The binder covers a mixed surface on its target, a gamma-glutamylcyclotransferase family protein from Gammaproteobacteria. The patch runs from an arginine-bearing helix, across exposed aromatic and aliphatic side chains, to a loop near the C-terminus.

Target sequence: MAGFLLSGVSIDGAGAVRVFVYGTLRKGQANHGQLRSAEFLGRHRTEPEFRMLDLGPYPGVARGGRTAITGEVYAINQTILVRLDRLEDYPQTYDRERLATPWGPAFIYLYRWPTLDSPTVASGDWPSHRARRS

Starting minibinder, 73 residues: QDPDDDPAIVRMSLLILEAFLYQGKLLVKEIKALGGTDKELKKILRGTLAQARRLKKKFPDYDVDFDREFSIN

Predicted structure:
């Protein structure tokens, strides 16, 4: 872990970090309970530099597209970060990178295994897409 | 407590396994449709199948036959 960490990861003086969530961790979605004690900072839509993939019960986001991703930013502690890393199977299934937000840098989980023919979510908004599928 | 025992984390591990299997099946279908060789397909699938096999170890009763589902001549 220590040899893999990049310099410049933003951590508040209280050990809090920010996370940008776009899928099952969003309000009203299946895993939102993992953020029950986290502080909601606001909704955010990224620059249009990603692809959102429909992986079935959950989405993935990868760089290299033209989609802006709609999500939510939370301030979380290290205990929550550890749980999110396990939920996302970090670093094997998802890696995490920094994303600029109005509240400062936040982690975004990026899917490591996209293919060119993976079904996409052109809107960049998983809850709306998921609701239309059912 | 150990996060890997959390029911939500266990459920997501299973869903991730299923997504890797689904993606593998799509890759096989796509490459065969384009006339790709079995050698090329094995290269592309290696990463995805390695992840599926890793996660399958957590679910020994999950019914999947990797050789039949992703077999390439």
């Amino acid at each position: 872990m220590a040899g893999f960490l990049l310099s410049g990861v933003s951590i508040d003086g209280a050990g809090a970090v920010r996370v940008f969530v776009y899928g099952t961790l969003r309000k009203g979605q299946a895993n939102h309970g993992q953020l029950r004690s986290a502080e909601f900072l606001g909704r955010h839509r990224t620059e249009p530099e990603f692809r959102m993939l429909d992986l079935g019960p959950y989405p993935g986001v990868a760089r290299g597209g033209r989609t802006a991703i709609t999500g939510e930013v939370y301030a979380i502690n290290q205990t929550i970060l550890v749980r999110l890393d396990r939920l996302e199977d970090y670093p094997q299934t998802y890696d995490r990178e920094r994303l600029a937000t109005p509240w400062g840098p936040a982690f975004i989980y990026l899917y490591r295994w996209p293919t060119l023919d993976s079904p996409t979510v052109a809107s960049g908004d998983w809850p709306s897409h998921r609701a239309r599928r059912s | 407590q150990d996060p890997d025992d959390d029911p939500a984390i266990v459920r997501m591990s299973l869903l991730i396994l299923e997504a890797f299997l689904y993606q593998g099946k799509l890759l096989v279908k796509e490459i065969k449709a384009l006339g790709g060789t079995d050698k090329e397909l094995k290269k592309i699938l290696r990463g995805t199948l390695a992840q599926a096999r890793r996660l399958k170890k957590k679910f020994p009763d999950y019914d999947v036959d990797f050789d039949r589902e992703f077999s390439i001549n």

Initially, the binder's Asp4 and Asp6 form salt bridges with target Arg86 and Arg83. Its first helix lies across target Leu87, Tyr58, Thr93 and Trp113, while its second reaches target Asp89 and Gln92. All structures and binding effects here are computed predictions, not experimental measurements. Each variant introduces substitutions into the current lead, the best binder design so far.

## Variant 1

Leu27→Asn leaves predicted affinity about the same and is not kept. Leucine rests against target Thr115, whereas asparagine only grazes it, and binder Thr48 picks up target Trp113. Either the lost packing matters little or the new contact offsets it.

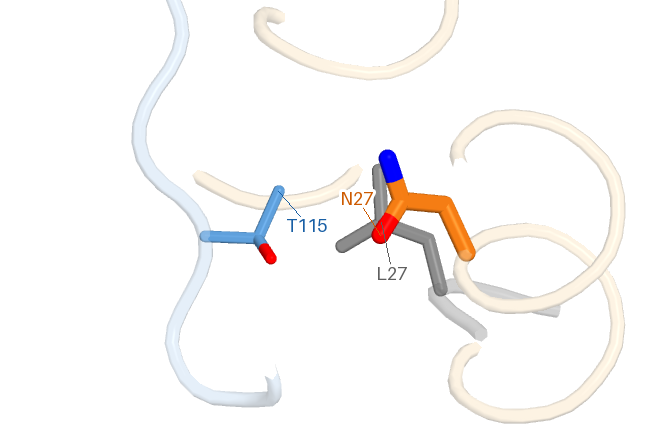
Leu27→Asn near target Thr115, with the old side chain gray, the new one orange and target residues blue. These views use one predicted model apiece and draw its polar contacts as dashes; the description keeps to bonds found in a majority of the models.

## Variant 2

With Phe20→Leu, the modelled interaction gets weaker. The phenyl ring lies against target Thr93 and Trp113, but leucine hardly reaches them or nearby Tyr111. Hydrophobic character alone seems insufficient without the ring's size and flat face.

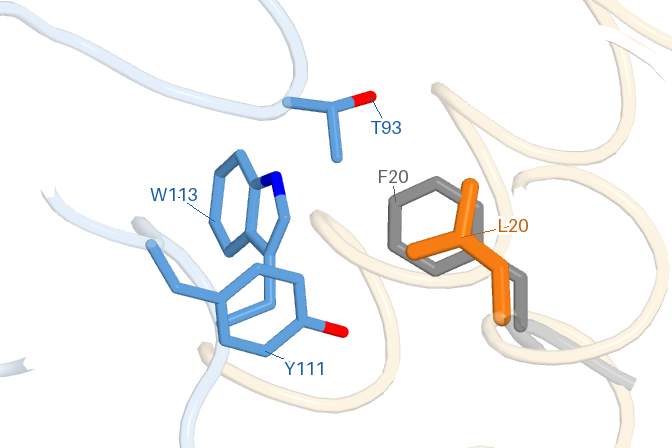
Phe20→Leu beside target Thr93, Tyr111 and Trp113.

## Variant 3

Asp4→Tyr + Arg11→Lys underperforms in silico. Tyrosine gives up the salt bridge to target Arg86 and finds no lasting replacement, while neither residue at binder position 11 engages the target consistently. The lost charge pair is a plausible cause, although the substitutions are not tested separately.

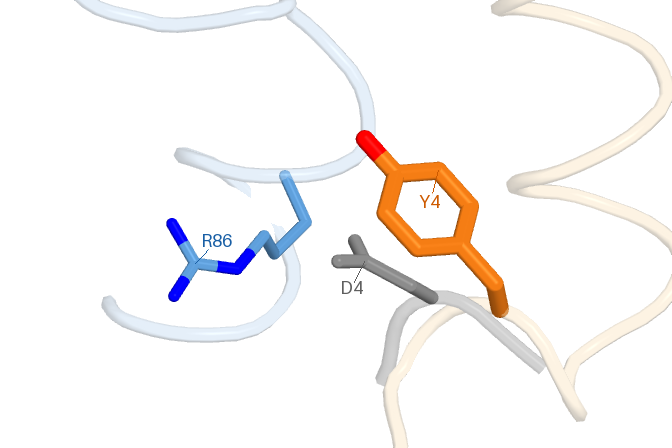
Asp4→Tyr with target Arg86.

## Variant 4

Phe20→Val makes predicted affinity fall steeply. The packing against target Thr93 and Trp113 disappears. Valine is shorter than leucine and less comfortable in a helix, and either property could explain its larger penalty.

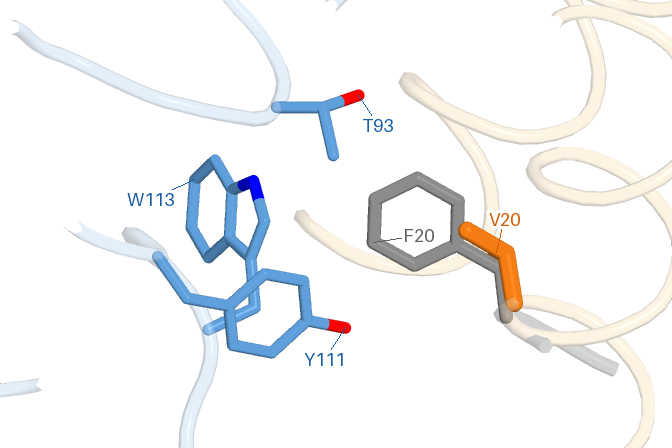
Phe20→Val near target Thr93, Tyr111 and Trp113.

## Variant 5

Glu30→Asp weakens the modelled interaction. Glutamate already sits near the like charge of target Asp117, and aspartate now lies directly against that residue. Repulsion may outweigh the gains elsewhere, where binder Tyr22 meets target Pro119, and binder Gln23 touches target Leu55 and hydrogen-bonds to the target's Trp113 backbone.

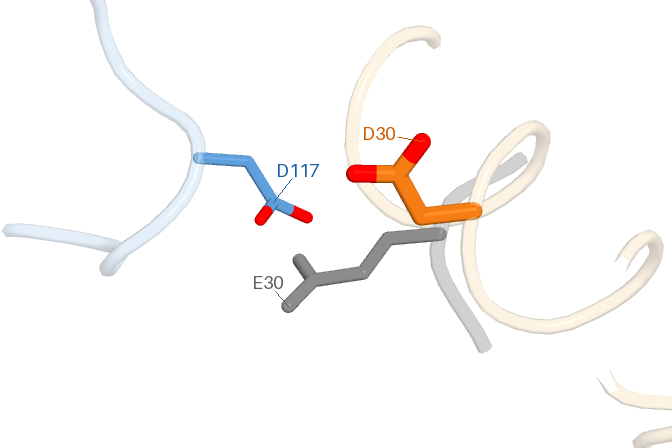
Glu30→Asp beside target Asp117.

## Variant 6

Leu15→Trp + Leu55→Phe roughly matches the current lead in silico and is not carried forward. Tryptophan keeps leucine's contacts with target Pro57 and Tyr58, and phenylalanine turns a glancing contact with target Asp89 into packing. Binder Ile9 loses target Leu87, however, so the added bulk may merely redistribute contact.

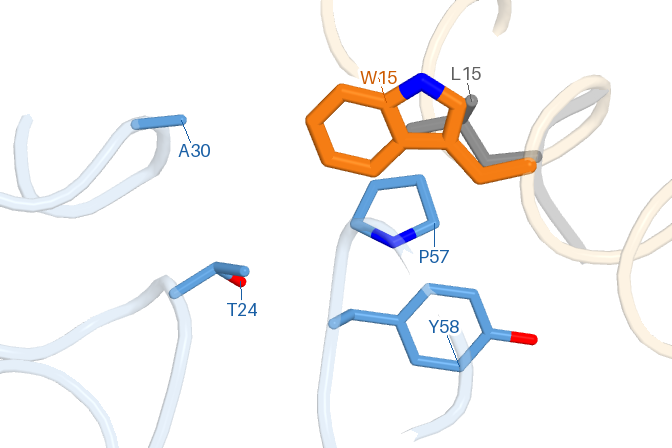
Leu15→Trp among target Thr24, Ala30, Pro57 and Tyr58.

## Variant 7

For Leu15→Val + Leu55→Tyr, predicted affinity falls sharply. Previously, binder Leu15 lay against target Pro57 and Tyr58, and binder Leu55 brushed target Asp89. The variant cannot be placed reliably on the target, so contacts cannot tell us which substitution does the damage.

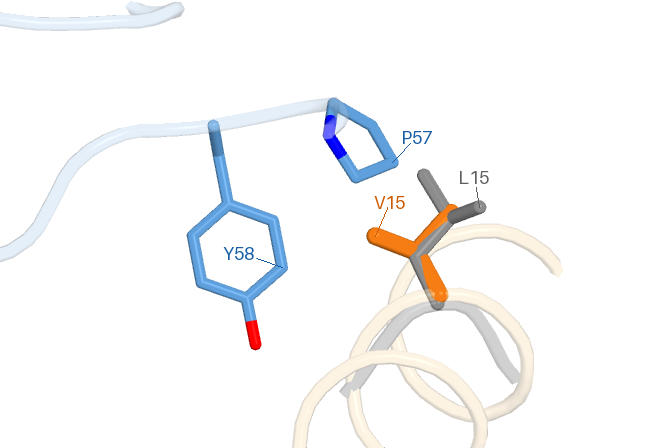
Leu15→Val with target Pro57 and Tyr58.

## Variant 8

Arg11→Leu underperforms by a wide margin in silico, and the binding arrangement becomes uncertain. Arginine has no persistent target contact to lose, so the contacts leave this unexplained. The starting design is still the current lead.

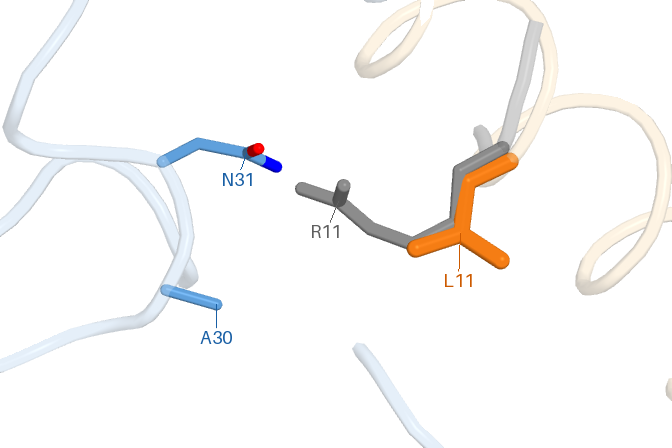
Arg11→Leu, superimposed on the earlier design's pose, near target Ala30 and Asn31.

## Variant 9

With Leu15→Asp + Glu30→Lys, predicted affinity rises, and this variant becomes the current lead. Lysine replaces the like-charge approach to target Asp117 with a salt bridge. Aspartate still lies against target Pro57 and Tyr58, while binder Gln23 loses its hydrogen bond to target Tyr111. Charge reversal is an attractive explanation, but the gain can only be assigned to the pair.

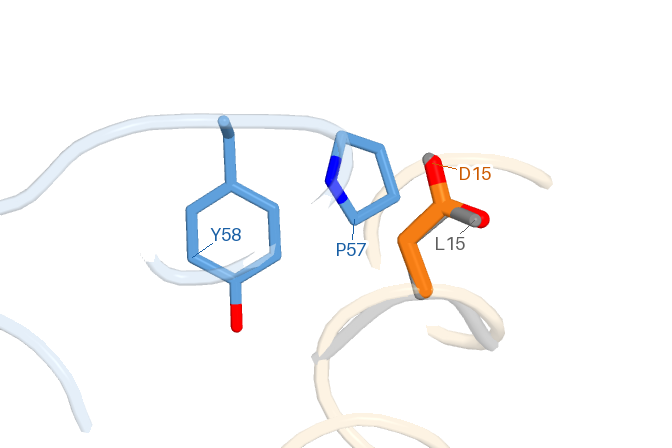
Leu15→Asp beside target Pro57 and Tyr58.

## Variant 10

Asp2→Ser + Leu26→Glu makes the modelled interaction much weaker. The original residues only skim target Arg86 and Asp117, respectively, and the variant has no dependable placement. Removing an acid near arginine and adding one near aspartate could both be unfavorable, though that remains conjecture.

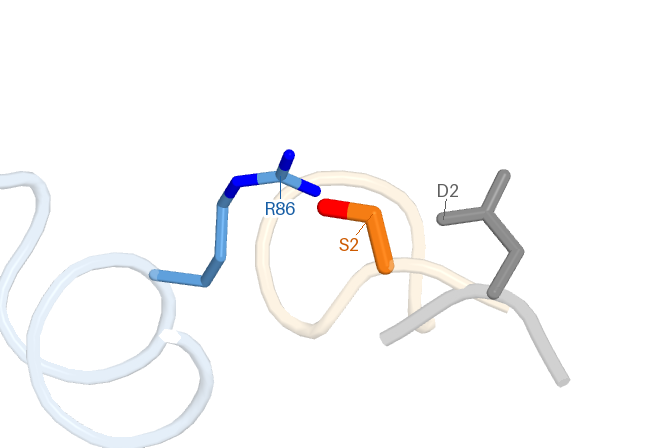
Asp2→Ser, overlaid on the earlier design's pose, with target Arg86.

## Variant 11

Asp2→Glu + Arg54→Lys lowers predicted affinity. Glutamate loses the faint contact with target Arg86. Lysine forfeits arginine's salt bridge to target Asp89 and most of its contact with target Gln92, although binder Leu26 gains target Leu116. Both substitutions preserve charge, which suggests that side-chain geometry matters at one or both sites.

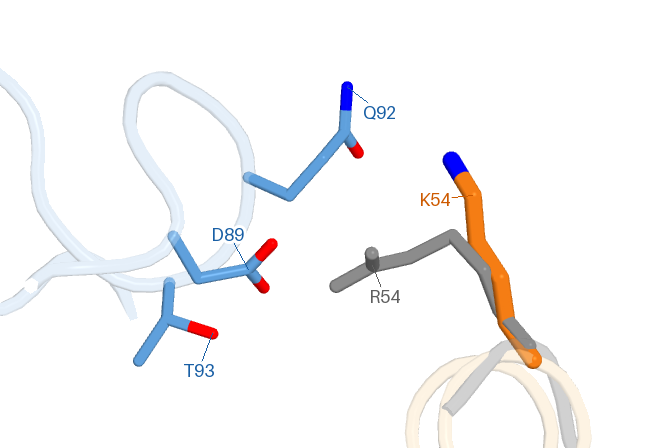
Arg54→Lys near target Asp89, Gln92 and Thr93.

## Variant 12

Phe20→Leu, now in the design carrying Asp15 and Lys30, underperforms heavily in silico. Leucine gives up target Thr93 and Trp113 and merely brushes target Tyr111. The preference for phenylalanine thus holds in both backgrounds.

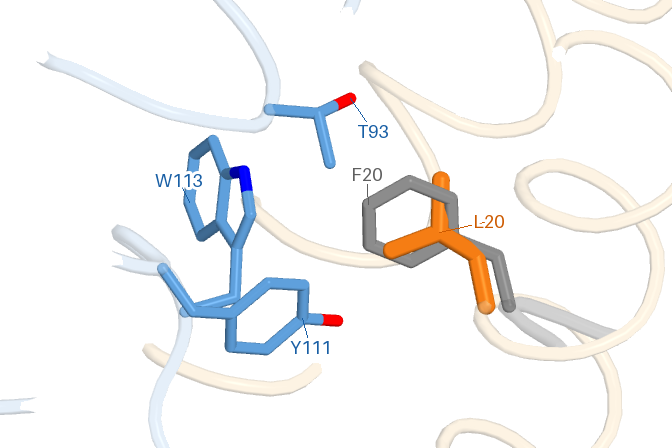
Phe20→Leu with target Thr93, Tyr111 and Trp113.

## Variant 13

After Ile16→Phe, predicted affinity falls a long way. Isoleucine fits against target Tyr58 and Thr93 in the middle of the interface. The larger ring may not fit there, but the variant's placement is too uncertain to demonstrate a clash.

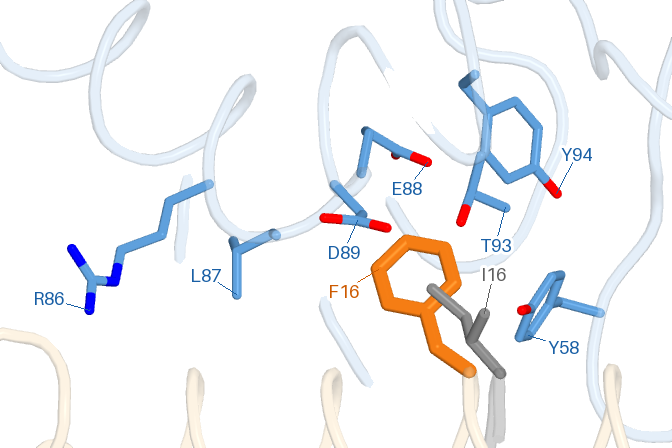
Ile16→Phe amid target residues including Tyr58, Leu87, Thr93 and Tyr94.

## Variant 14

Asp2→Tyr greatly weakens the modelled interaction. Tyrosine settles against target Arg86, which aspartate scarcely touched, but binder Pro3 loses that arginine and binder Asp6 loses a hydrogen bond to target Gln34. Binder Arg11 and Gln23 gain hydrogen bonds to target Asn31 and Tyr111, respectively. Disturbing the binder's N-terminal loop may cost more than these return.

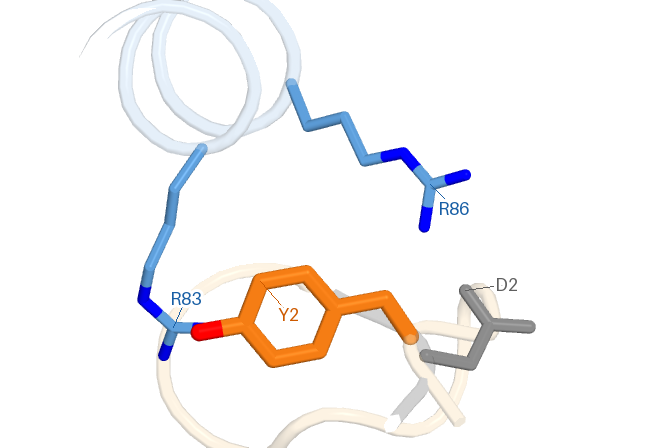
Asp2→Tyr beside target Arg83 and Arg86.

## Variant 15

Met12→His underperforms the current lead in silico. Histidine keeps methionine's contacts with target Tyr58 and Leu87, and binder Gln23 gains hydrogen bonds to target Tyr111 and the backbone of target Trp113. The contacts do not explain the loss, though a flexible, nonpolar chain may suit this patch better than a polar ring.

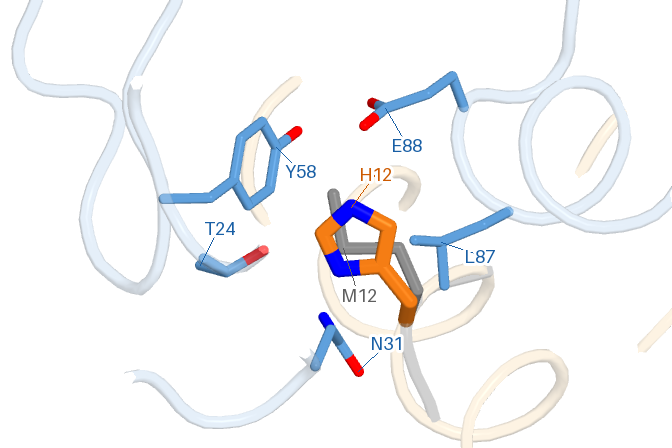
Met12→His among target Thr24, Asn31, Tyr58, Leu87 and Glu88.

## Variant 16

With Asp15→Gln + Leu26→Phe, predicted affinity drops sharply. In the current lead, the aspartate meets target Pro57 and Tyr58, and the leucine grazes target Asp117. No trustworthy arrangement emerges for the variant, leaving the cause unresolved.

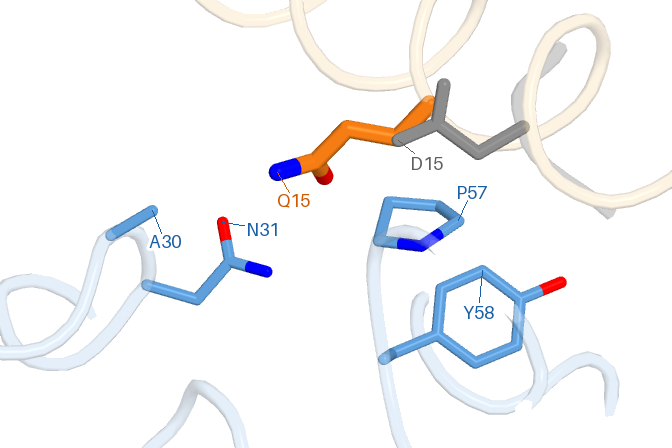
Asp15→Gln near target Ala30, Asn31, Pro57 and Tyr58.

## Variant 17

Ala19→Asn strengthens the modelled interaction and is kept in the current lead. Alanine's methyl group touches target Tyr58, whereas the longer, polar asparagine hydrogen-bonds to target Tyr111. Binder Leu26 also gains packing against target Leu116. The benefit plausibly comes from giving that tyrosine a polar partner again.

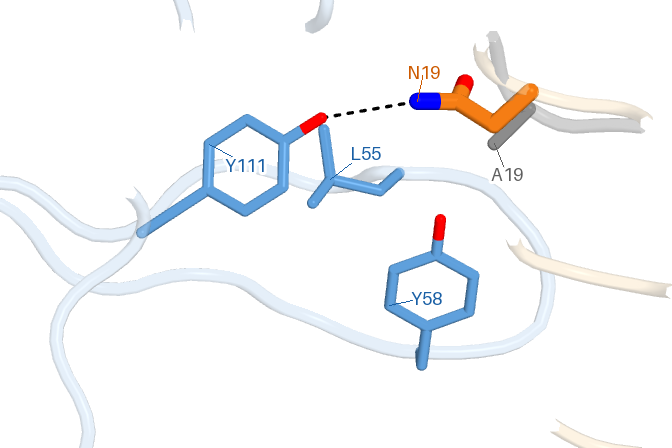
Ala19→Asn with target Leu55, Tyr58 and Tyr111.

## The resulting design

The best design overall is variant 17, which carries Leu15→Asp + Ala19→Asn + Glu30→Lys. It far outperforms the starting design in silico, and its interface is predicted with confidence.

Final sequence: QDPDDDPAIVRMSLDILENFLYQGKLLVKKIKALGGTDKELKKILRGTLAQARRLKKKFPDYDVDFDREFSIN

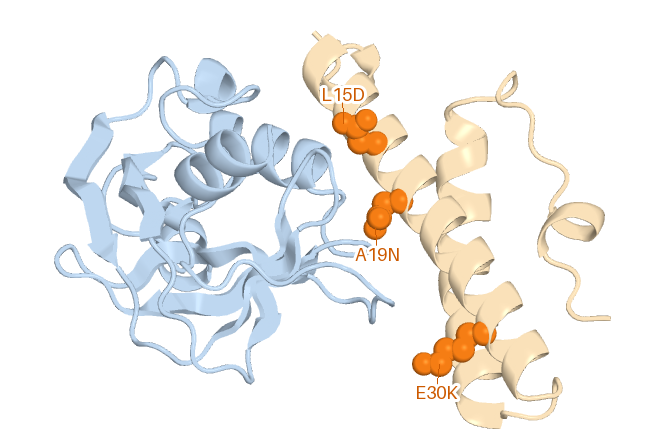
The final complex, with the target pale blue, the binder pale orange and the side chains from Leu15→Asp + Ala19→Asn + Glu30→Lys as orange spheres.

## What this target wants

The predictions favor a closely fitted nonpolar stripe along the binder's first helix. Ile9, Met12, Ile16 and Phe20 together cover target Leu87, Tyr58, Thr93 and Trp113. The evidence is clearest for phenylalanine at position 20, where smaller aliphatic side chains consistently fare worse. Isoleucine is preferred to phenylalanine at 16, and methionine to histidine at 12.

Around that stripe, they favor complementary polar groups: binder Asn19 for target Tyr111, binder Asp4 and Asp6 for target Arg86 and Arg83, and binder Gln51 and Arg54 for target Gln92 and Asp89. Of these, only Asn19 is tested on its own. Binder Asp15 and Lys30 are favored together. In the final model, Lys30 joins binder Leu26 and Leu27 against target Leu116, so its earlier salt bridge to target Asp117 may not be essential.

The predictions argue against shrinking binder Phe20, adding a ring at position 16 and, more tentatively, placing acids near target Asp117. They also discourage treating binder residues with little target contact as free to change, since leucine at 11 and tyrosine at 2 each sharply reduce predicted affinity.